# Designing a minibinder against a Puia N-acetyltransferase domain-containing protein

The target is an N-acetyltransferase domain-containing protein from Puia.

Target sequence: MKGPFSVRPICKETDRTIVRELFRQEFYGPLQLLYPDEGLWEIYDSMETDDAYGAYLVFYNDRLLLLLEVHPPVQMDLAADYMSKPGTIGIYCFYANRQDPMNLPAIRTCIDALLGYRSIKRIVTRVNFVGPQDPRVALLEQAGFRRLAKSPDKSAIYYCTQDTFSLLGKNQNKHLLQNTF

Starting binder sequence: NAEEKYEKQIEELEKDYEKAMKKAEKEMKKKGYTEKEIKRVLRKIYIDYLLYHNFLTEQFLKAEQ

The two are predicted to dock like this:
């Protein structure tokens, strides 16, 4: 990744504190959140193998922005056919600060890098409990994701391809946000 | 009022959360996913629940100002 962003794989021996603090920041709010348990860390351990994509820390200069988790998609519900297409990967992001204005450029840079692999045709992500004016949805759409027409009930599946991402990069982001569907 | 709206939103979210957890576990077991894979999905559902719960609470607190 060029420019002010840097991306590196998680190193479980040295990154435990940073990841723990990121999850505390992500889940802090009016409700107190328990620290992430060892189960989440075990998922990250399994993603460091050759047979899986991993978890990556994304920085703007020295400031941690987000953790990007890359994984095989889960084939559930009405989205199962789309999820089973060859070249499909899943992601989700955990943010140190969801209000950070550099989150969007960082995510776009990561998506661009992922779609640069010939084996990757589409990126999917699931958002559970989608509601009106959902900030999670707004960020995904700004990054080039679109909602599947037959998404599961109150959860939603979003997808991003080279076409939806390139249109965003060549056209105004505001246009895509206004009437993307 | 804002408090009644908030309480309804949280109640609905709690119901949706319980349904989503049960559905994911049932469907993933049926499809032969490992326990580790299932736990990852259930944790994601829990995380989304916390994030949306915080979003609703922040909106309510702003409305109280």
């Amino acid at each position: 990744m060029k420019g002010p962003f840097s991306v590196r794989p998680i190193c479980k021996e040295t990154d435990r504190t940073i990841v723990r603090e990121l999850f505390r920041q992500e889940f802090y709010g009016p409700l107190q959140l328990l620290y992430p348990d060892e189960g989440l860390w075990e998922i990250y351990d399994s993603m460091e193998t050759d047979d899986a994509y991993g978890a990556y820390l994304v920085f703007y200069n020295d400031r941690l922005l987000l953790l990007l988790e890359v994984h095989p998609p889960v084939q559930m519900d009405l989205a199962a056919d789309y999820m089973s297409k060859p070249g499909t990967i899943g992601i989700y992001c955990f943010y140190a600060n969801r209000q950070d204005p550099m989150n969007l450029p960082a995510i776009r840079t990561c998506i661009d890098a992922l779609l640069g692999y010939r084996s990757i045709k589409r990126i999917v992500t699931r958002v559970n409990f989608v509601g009106p004016q959902d900030p999670r949805v707004a960020l995904l759409e700004q990054a080039g994701f679109r909602r599947l027409a037959k998404s599961p009930d109150k959860s939603a599946i979003y997808y991003c391809t080279q076409d939806t991402f390139s249109l965003l990069g060549k056209n105004q982001n505001k246009h895509l946000l206004q009437n993307t569907f | 009022n804002a408090e009644e709206k908030y309480e309804k939103q949280i109640e609905e979210l709690e119901k949706d959360y319980e349904k989503a957890m049960k559905k994911a576990e049932k469907e993933m077991k049926k499809k032969g996913y490992t326990e580790k894979e299932i736990k990852r999905v259930l944790r994601k559902i829990y995380i989304d629940y916390l994030l949306y719960h915080n979003f609703l609470t922040e909106q309510f607190l702003k409305a109280e100002q």

All structures here are computer models, and all effects on binding are predicted from them rather than measured.

1. The first step is Asp48Tyr/Asn54Tyr, in the binder's second helix. Asp48 hydrogen-bonds to target Asn128, rests against Phe129 and forms a salt bridge with Arg136, while Asn54 only grazes target residues Phe27 to Pro30. The resulting design is predicted to bind far more loosely than the starting design, which remains the incumbent, the best so far. The variant cannot be placed reliably on the target. A bulky ring may not fit the polar site around position 48, though this step cannot separate the two substitutions.

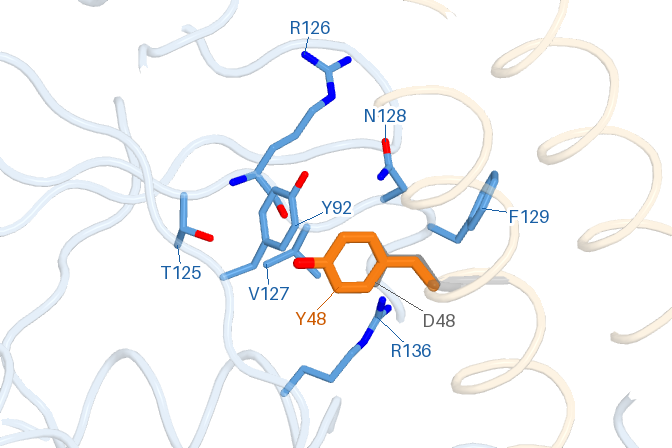
Asp48Tyr, laid onto the earlier design's pose near target Asn128, Phe129 and Arg136, with the old side chain gray, the new one orange and target residues blue. Only one of the repeated predictions is pictured each time, with dashes for its possible hydrogen bonds; some don't hold up in repeat predictions, and the text doesn't count them.

2. Leu13Met/Glu27Tyr changes the first helix, where Leu13 lies against target Phe129 and Glu27 sits near the like charge of target Asp77. Its predicted effect is to weaken binding, so the incumbent stays. Tyr27 reaches target Met76 and Asp77, but Met13 makes no lasting contact. Losing the leucine's packing against Phe129 may cost more than relieving the repulsion gains.

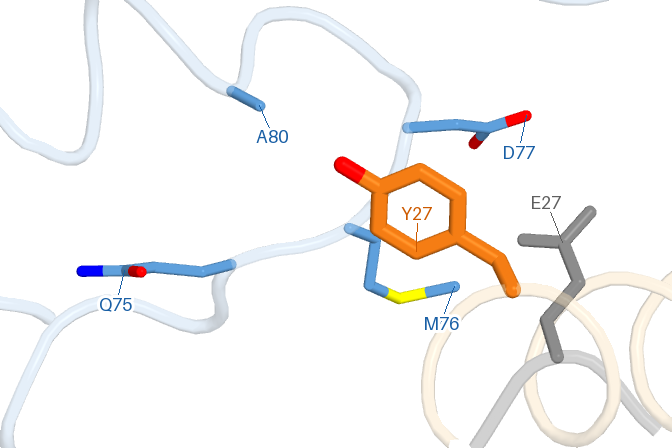
Glu27Tyr beside target Gln75, Met76 and Asp77.

3. Asp48Asn removes the charge from the residue that engages target Asn128, Phe129 and Arg136. With it in place, computed binding is about the same as the incumbent's, and it is not kept. Asn48 preserves the packing and the bond to the Asn128 backbone, and hydrogen-bonds to target Tyr92 and Arg136. Size and hydrogen bonding therefore seem to matter more here than charge.

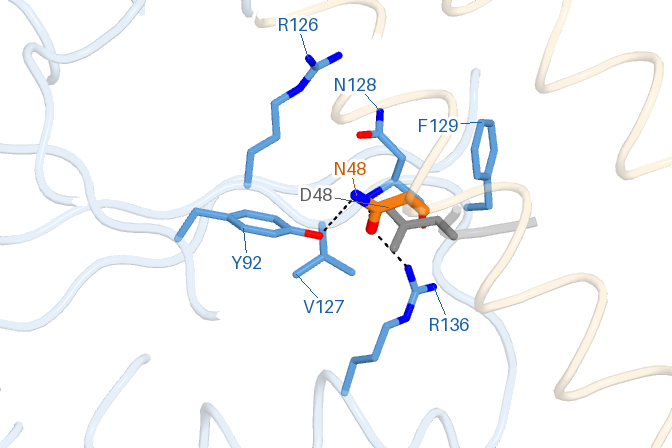
Asp48Asn among target Tyr92, Asn128, Phe129 and Arg136.

4. Lys31Phe/Lys36Arg replaces a lysine in each helix, neither in consistent contact with the target. Upon these substitutions, the complex is predicted to form about as readily, and the incumbent is unchanged. Phe31 meets target Gln75, Arg36 meets target Thr49, and binder Tyr52 now touches target Phe129. These additions are probably too superficial to matter.

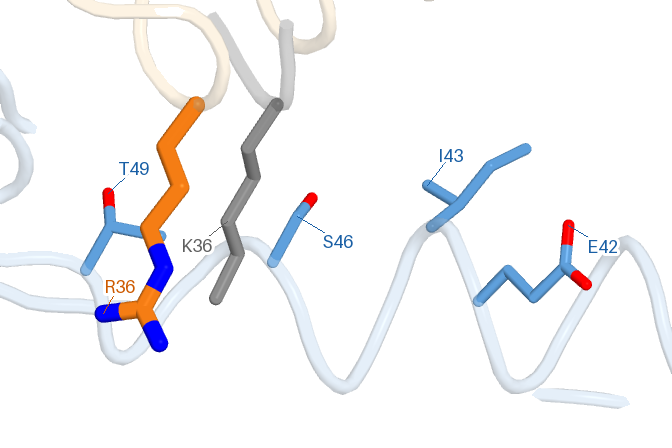
Lys36Arg near target Glu42, Ser46 and Thr49.

5. Leu51Arg puts a positive charge in the second helix, where the leucine leans on target Glu26 and Phe27. Set against the incumbent, the variant is predicted to be an equivalent binder and is left aside. Arg51 keeps that packing and adds a salt bridge to Glu26 and a hydrogen bond to the backbone of target Cys93. The cost of desolvating the charge, or of placing it near target Arg98, may cancel the benefit.

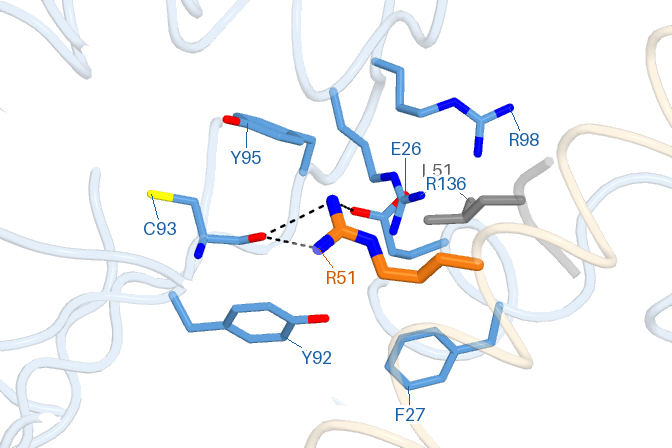
Leu51Arg with target Glu26, Phe27, Cys93 and Arg98.

6. Ile47Val shortens a second-helix side chain that sits against target Phe27 and Phe94. The resulting design is a tighter predicted binder and becomes the incumbent. Val47 retains both rings and also touches target Tyr92, while binder Arg43, Leu51 and Asn54 gain contact with target Ile43, Arg98 and Leu31, respectively. The smaller side chain plausibly lets the helix settle more closely on this aromatic patch.

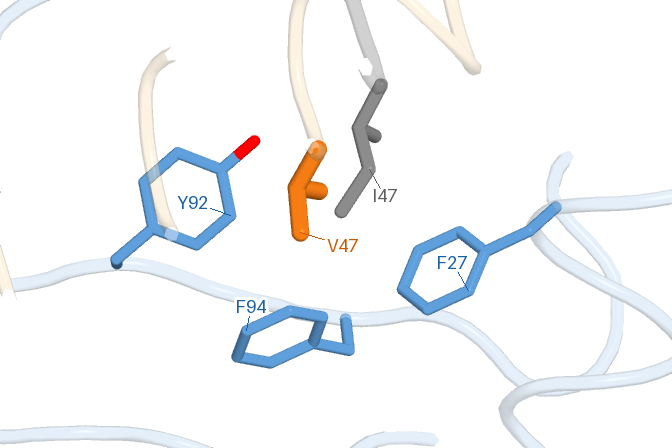
Ile47Val against target Phe27, Tyr92 and Phe94.

7. Asn54Asp alters a residue that now hydrogen-bonds to the backbone of target Phe27 and contacts Leu31. The substitution leaves predicted binding about as it is, and is not carried forward. Asp54 gives up both interactions and only brushes target Gly29 and Pro30, which suggests that the asparagine's contacts contribute little.

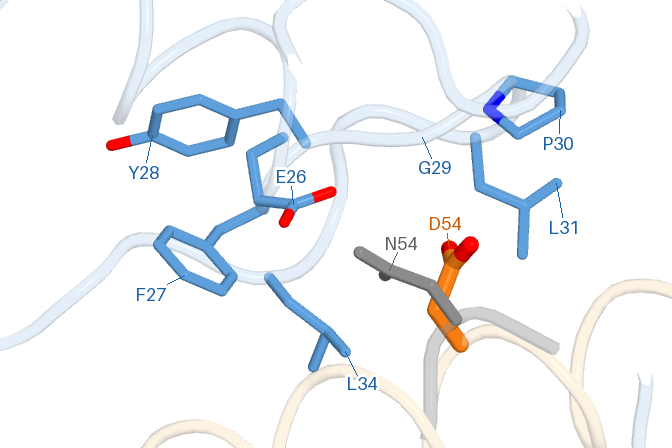
Asn54Asp near target Phe27, Gly29, Pro30 and Leu31.

8. Lys44Met replaces a second-helix lysine that forms a salt bridge with target Glu69, hydrogen-bonds to His71 and lies along His71 and Tyr92. With methionine in place, modelled binding is about the same, so the incumbent stands. Only the packing against His71 survives. The lysine's polar bonds may do little more than repay the cost of stripping water from its charge.

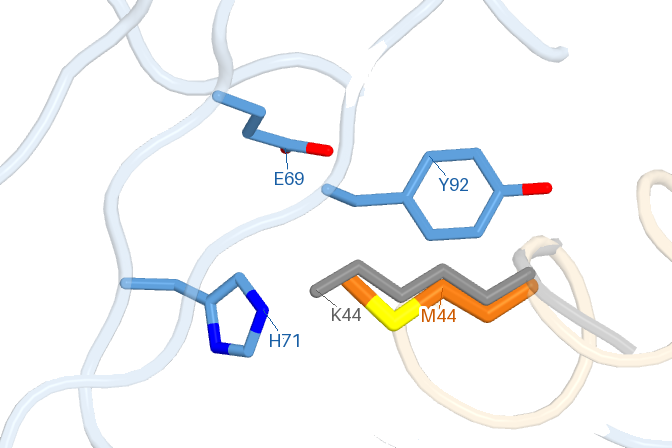
Lys44Met beside target Glu69, His71 and Tyr92.

9. Tyr17Leu/Tyr49Asp exchanges a tyrosine in each helix, both of which press against target Phe129. Upon these substitutions, the complex is predicted to form far less readily, and the tyrosines are retained. Neither new residue holds a contact with the target, and binder Asp16 loses its packing against target Lys154. The likely cause is the dismantling of an aromatic cradle around Phe129, although each substitution's share is unknown.

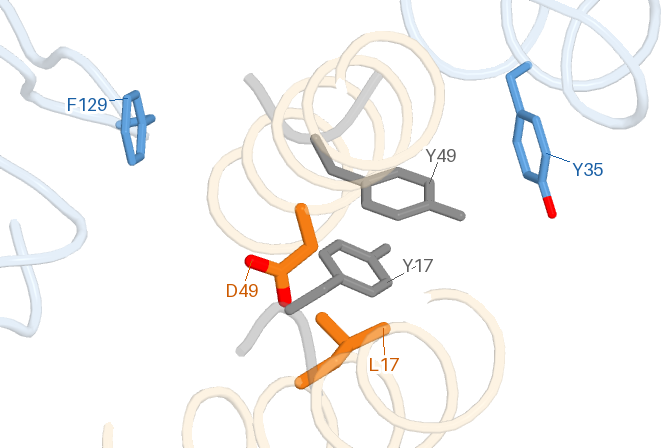
Tyr17Leu/Tyr49Asp with target Tyr35 and Phe129.

10. Lys23Arg/Lys36His also changes both helices. In the incumbent, Lys23 forms salt bridges with target Asp77 and Asp153, and Lys36 with target Asp50. Set against it, the variant is computed to be an equivalent binder and is not adopted. Arg23 keeps only the Asp153 bridge, His36 touches target Thr49, and binder Arg43 loses a hydrogen bond to target Ser46. The lost ion pairs are probably worth little, as is common where water can reach them.

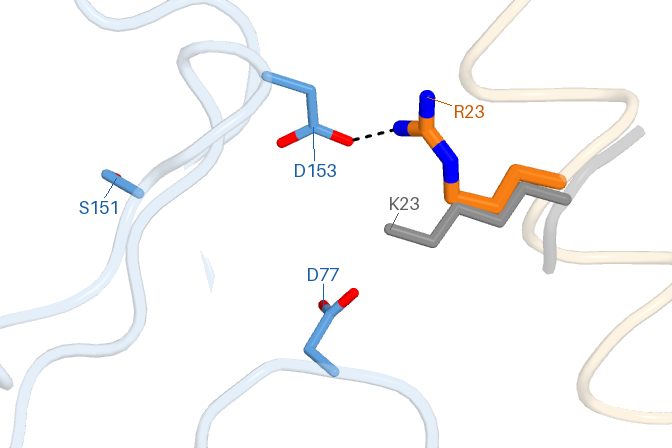
Lys23Arg near target Asp77, Ser151 and Asp153.

11. Asn54Phe puts a ring in place of the amide that contacts target Leu31 and the Phe27 backbone. The resulting design is predicted to bind about as tightly as the incumbent, which stays. Phe54 trades the hydrogen bond for packing across target Pro30 and Leu31. This tolerance of a ring makes Asp48Tyr the likelier cause of the loss in step 1.

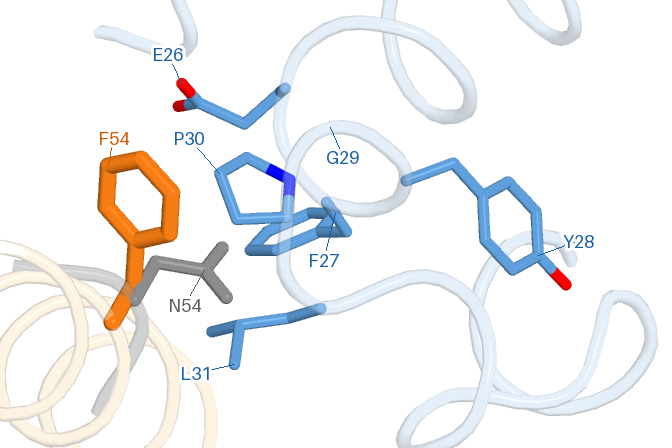
Asn54Phe beside target Phe27, Pro30 and Leu31.

12. Lys36Ala/Lys44Ser shortens two second-helix side chains, the first paired with target Asp50 and the second engaging target Glu69, His71 and Tyr92. The predicted effect is to strengthen binding, and both substitutions enter the incumbent. Ala36 hardly reaches the target, while Ser44 rests on Tyr92. Elsewhere, binder Glu37 meets target Asp51 and binder His53 meets target Leu34. Removing long, flexible side chains may let the helix seat better, but neither substitution can be credited alone.

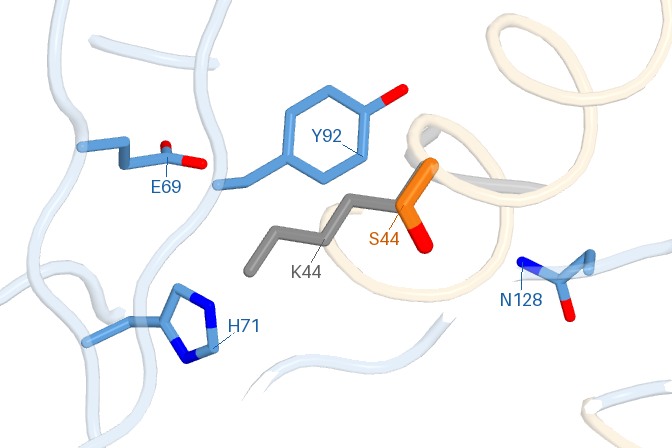
Lys44Ser with target Glu69, His71, Tyr92 and Asn128.

13. Arg40Tyr/Val47Leu also falls in the second helix. Arg40 forms a salt bridge with target Asp51 and a hydrogen bond with His71, while Val47 sits among target Phe27, Ile43, Tyr92 and Phe94. With the pair in place, predicted binding is far weaker, and the incumbent holds. Tyr40 contacts target Ile43 and Met47 and hydrogen-bonds to Glu69 and His71, but the salt bridge is gone. Leu47 keeps the aromatic contacts and loses Ile43. Binder Met28, Lys31 and Glu37 also lose contacts with target Val74, Gln75 and Asp51, respectively, suggesting that one or both new side chains push the binder out of position.

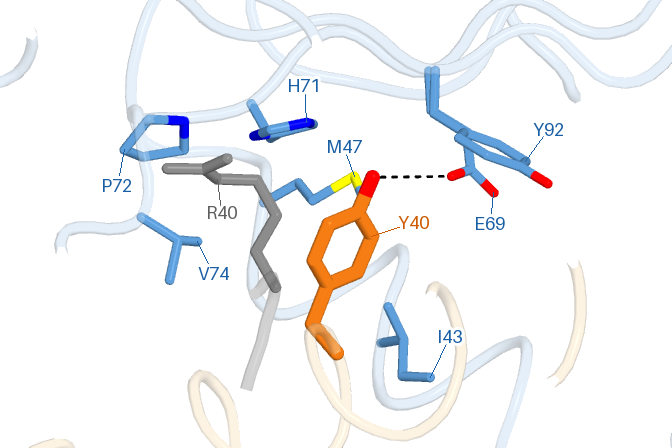
Arg40Tyr among target Ile43, Met47, Glu69 and His71.

14. Asp16Asn neutralizes a first-helix residue that touches target Phe129 and forms a salt bridge with Lys154. Upon this substitution, the complex is expected to form about as readily, so the aspartate stays. Asn16 loses the bridge but keeps Phe129, while binder Tyr33 gains contact with target Gln75, and binder Glu58 and Leu61 with target Pro30. Perhaps the bridge is minor, or these contacts offset its loss.

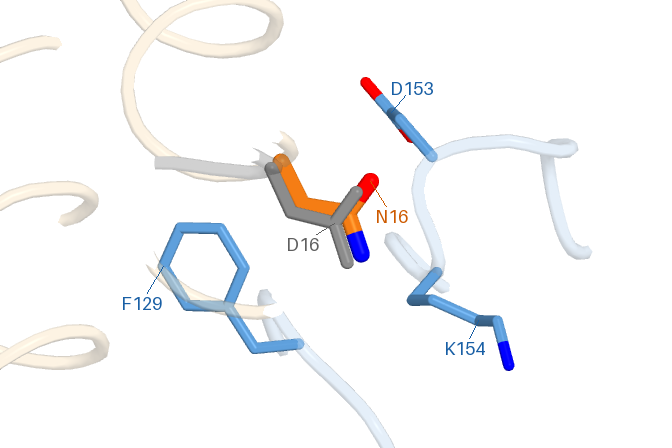
Asp16Asn near target Phe129, Asp153 and Lys154.

15. Leu51Glu introduces a negative charge where the leucine now lies against target Glu26 and Arg98. Set against the incumbent, the variant is a stronger predicted binder and replaces it. Glu51 contacts target Phe27 and forms a salt bridge with Arg98. The backbone of binder Ser44 gains a hydrogen bond to target Tyr92 and binder Tyr52 reaches target Arg136, though binder His53 leaves target Leu34. Since arginine at this position also made a salt bridge without benefit, the site seems to prefer an acid that complements Arg98.

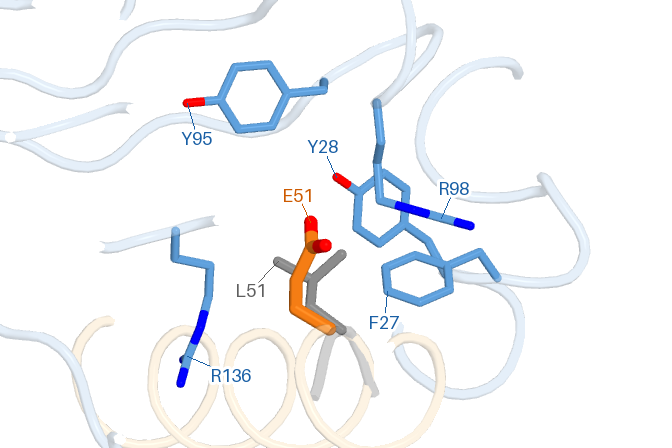
Leu51Glu, with the old binder laid onto the new pose, near target Phe27, Arg98 and Arg136.

The best design overall carries Lys36Ala/Lys44Ser/Val47 in place of isoleucine, together with Leu51Glu. It is predicted to bind far better than the starting design, and its interface is modelled with confidence.

Final binder sequence: NAEEKYEKQIEELEKDYEKAMKKAEKEMKKKGYTEAEIKRVLRSIYVDYLEYHNFLTEQFLKAEQ

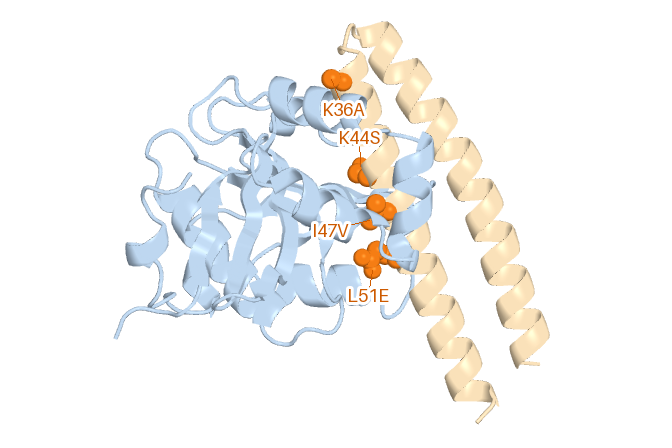
The whole final complex, with the target pale blue, the binder pale orange and the side chains that differ from the start as orange spheres.

The predictions favor a binder that grips two aromatic regions of this target. Target Phe129 is enclosed by binder Leu13, Tyr17, Ala20, Ile45 and Tyr49, which are best kept hydrophobic or aromatic and in their present shapes. The patch around target Tyr92 and Phe94 favors a compact hydrophobic residue at binder position 47, with valine preferred to isoleucine. Between these regions, position 48 suits a small hydrogen-bonding side chain, aspartate or asparagine, facing target Asn128 and Arg136, and position 51 suits a glutamate facing target Arg98. Short side chains at binder positions 36 and 44 are favored as a pair, whereas position 54 is permissive and positions 16 and 23 accept conservative changes.

The predictions argue against removing both tyrosines around Phe129, against combining tyrosine at 40 with leucine at 47, and probably against a large ring at 48. On the whole, they appear to favor a closely seated helix over extra polar bonds.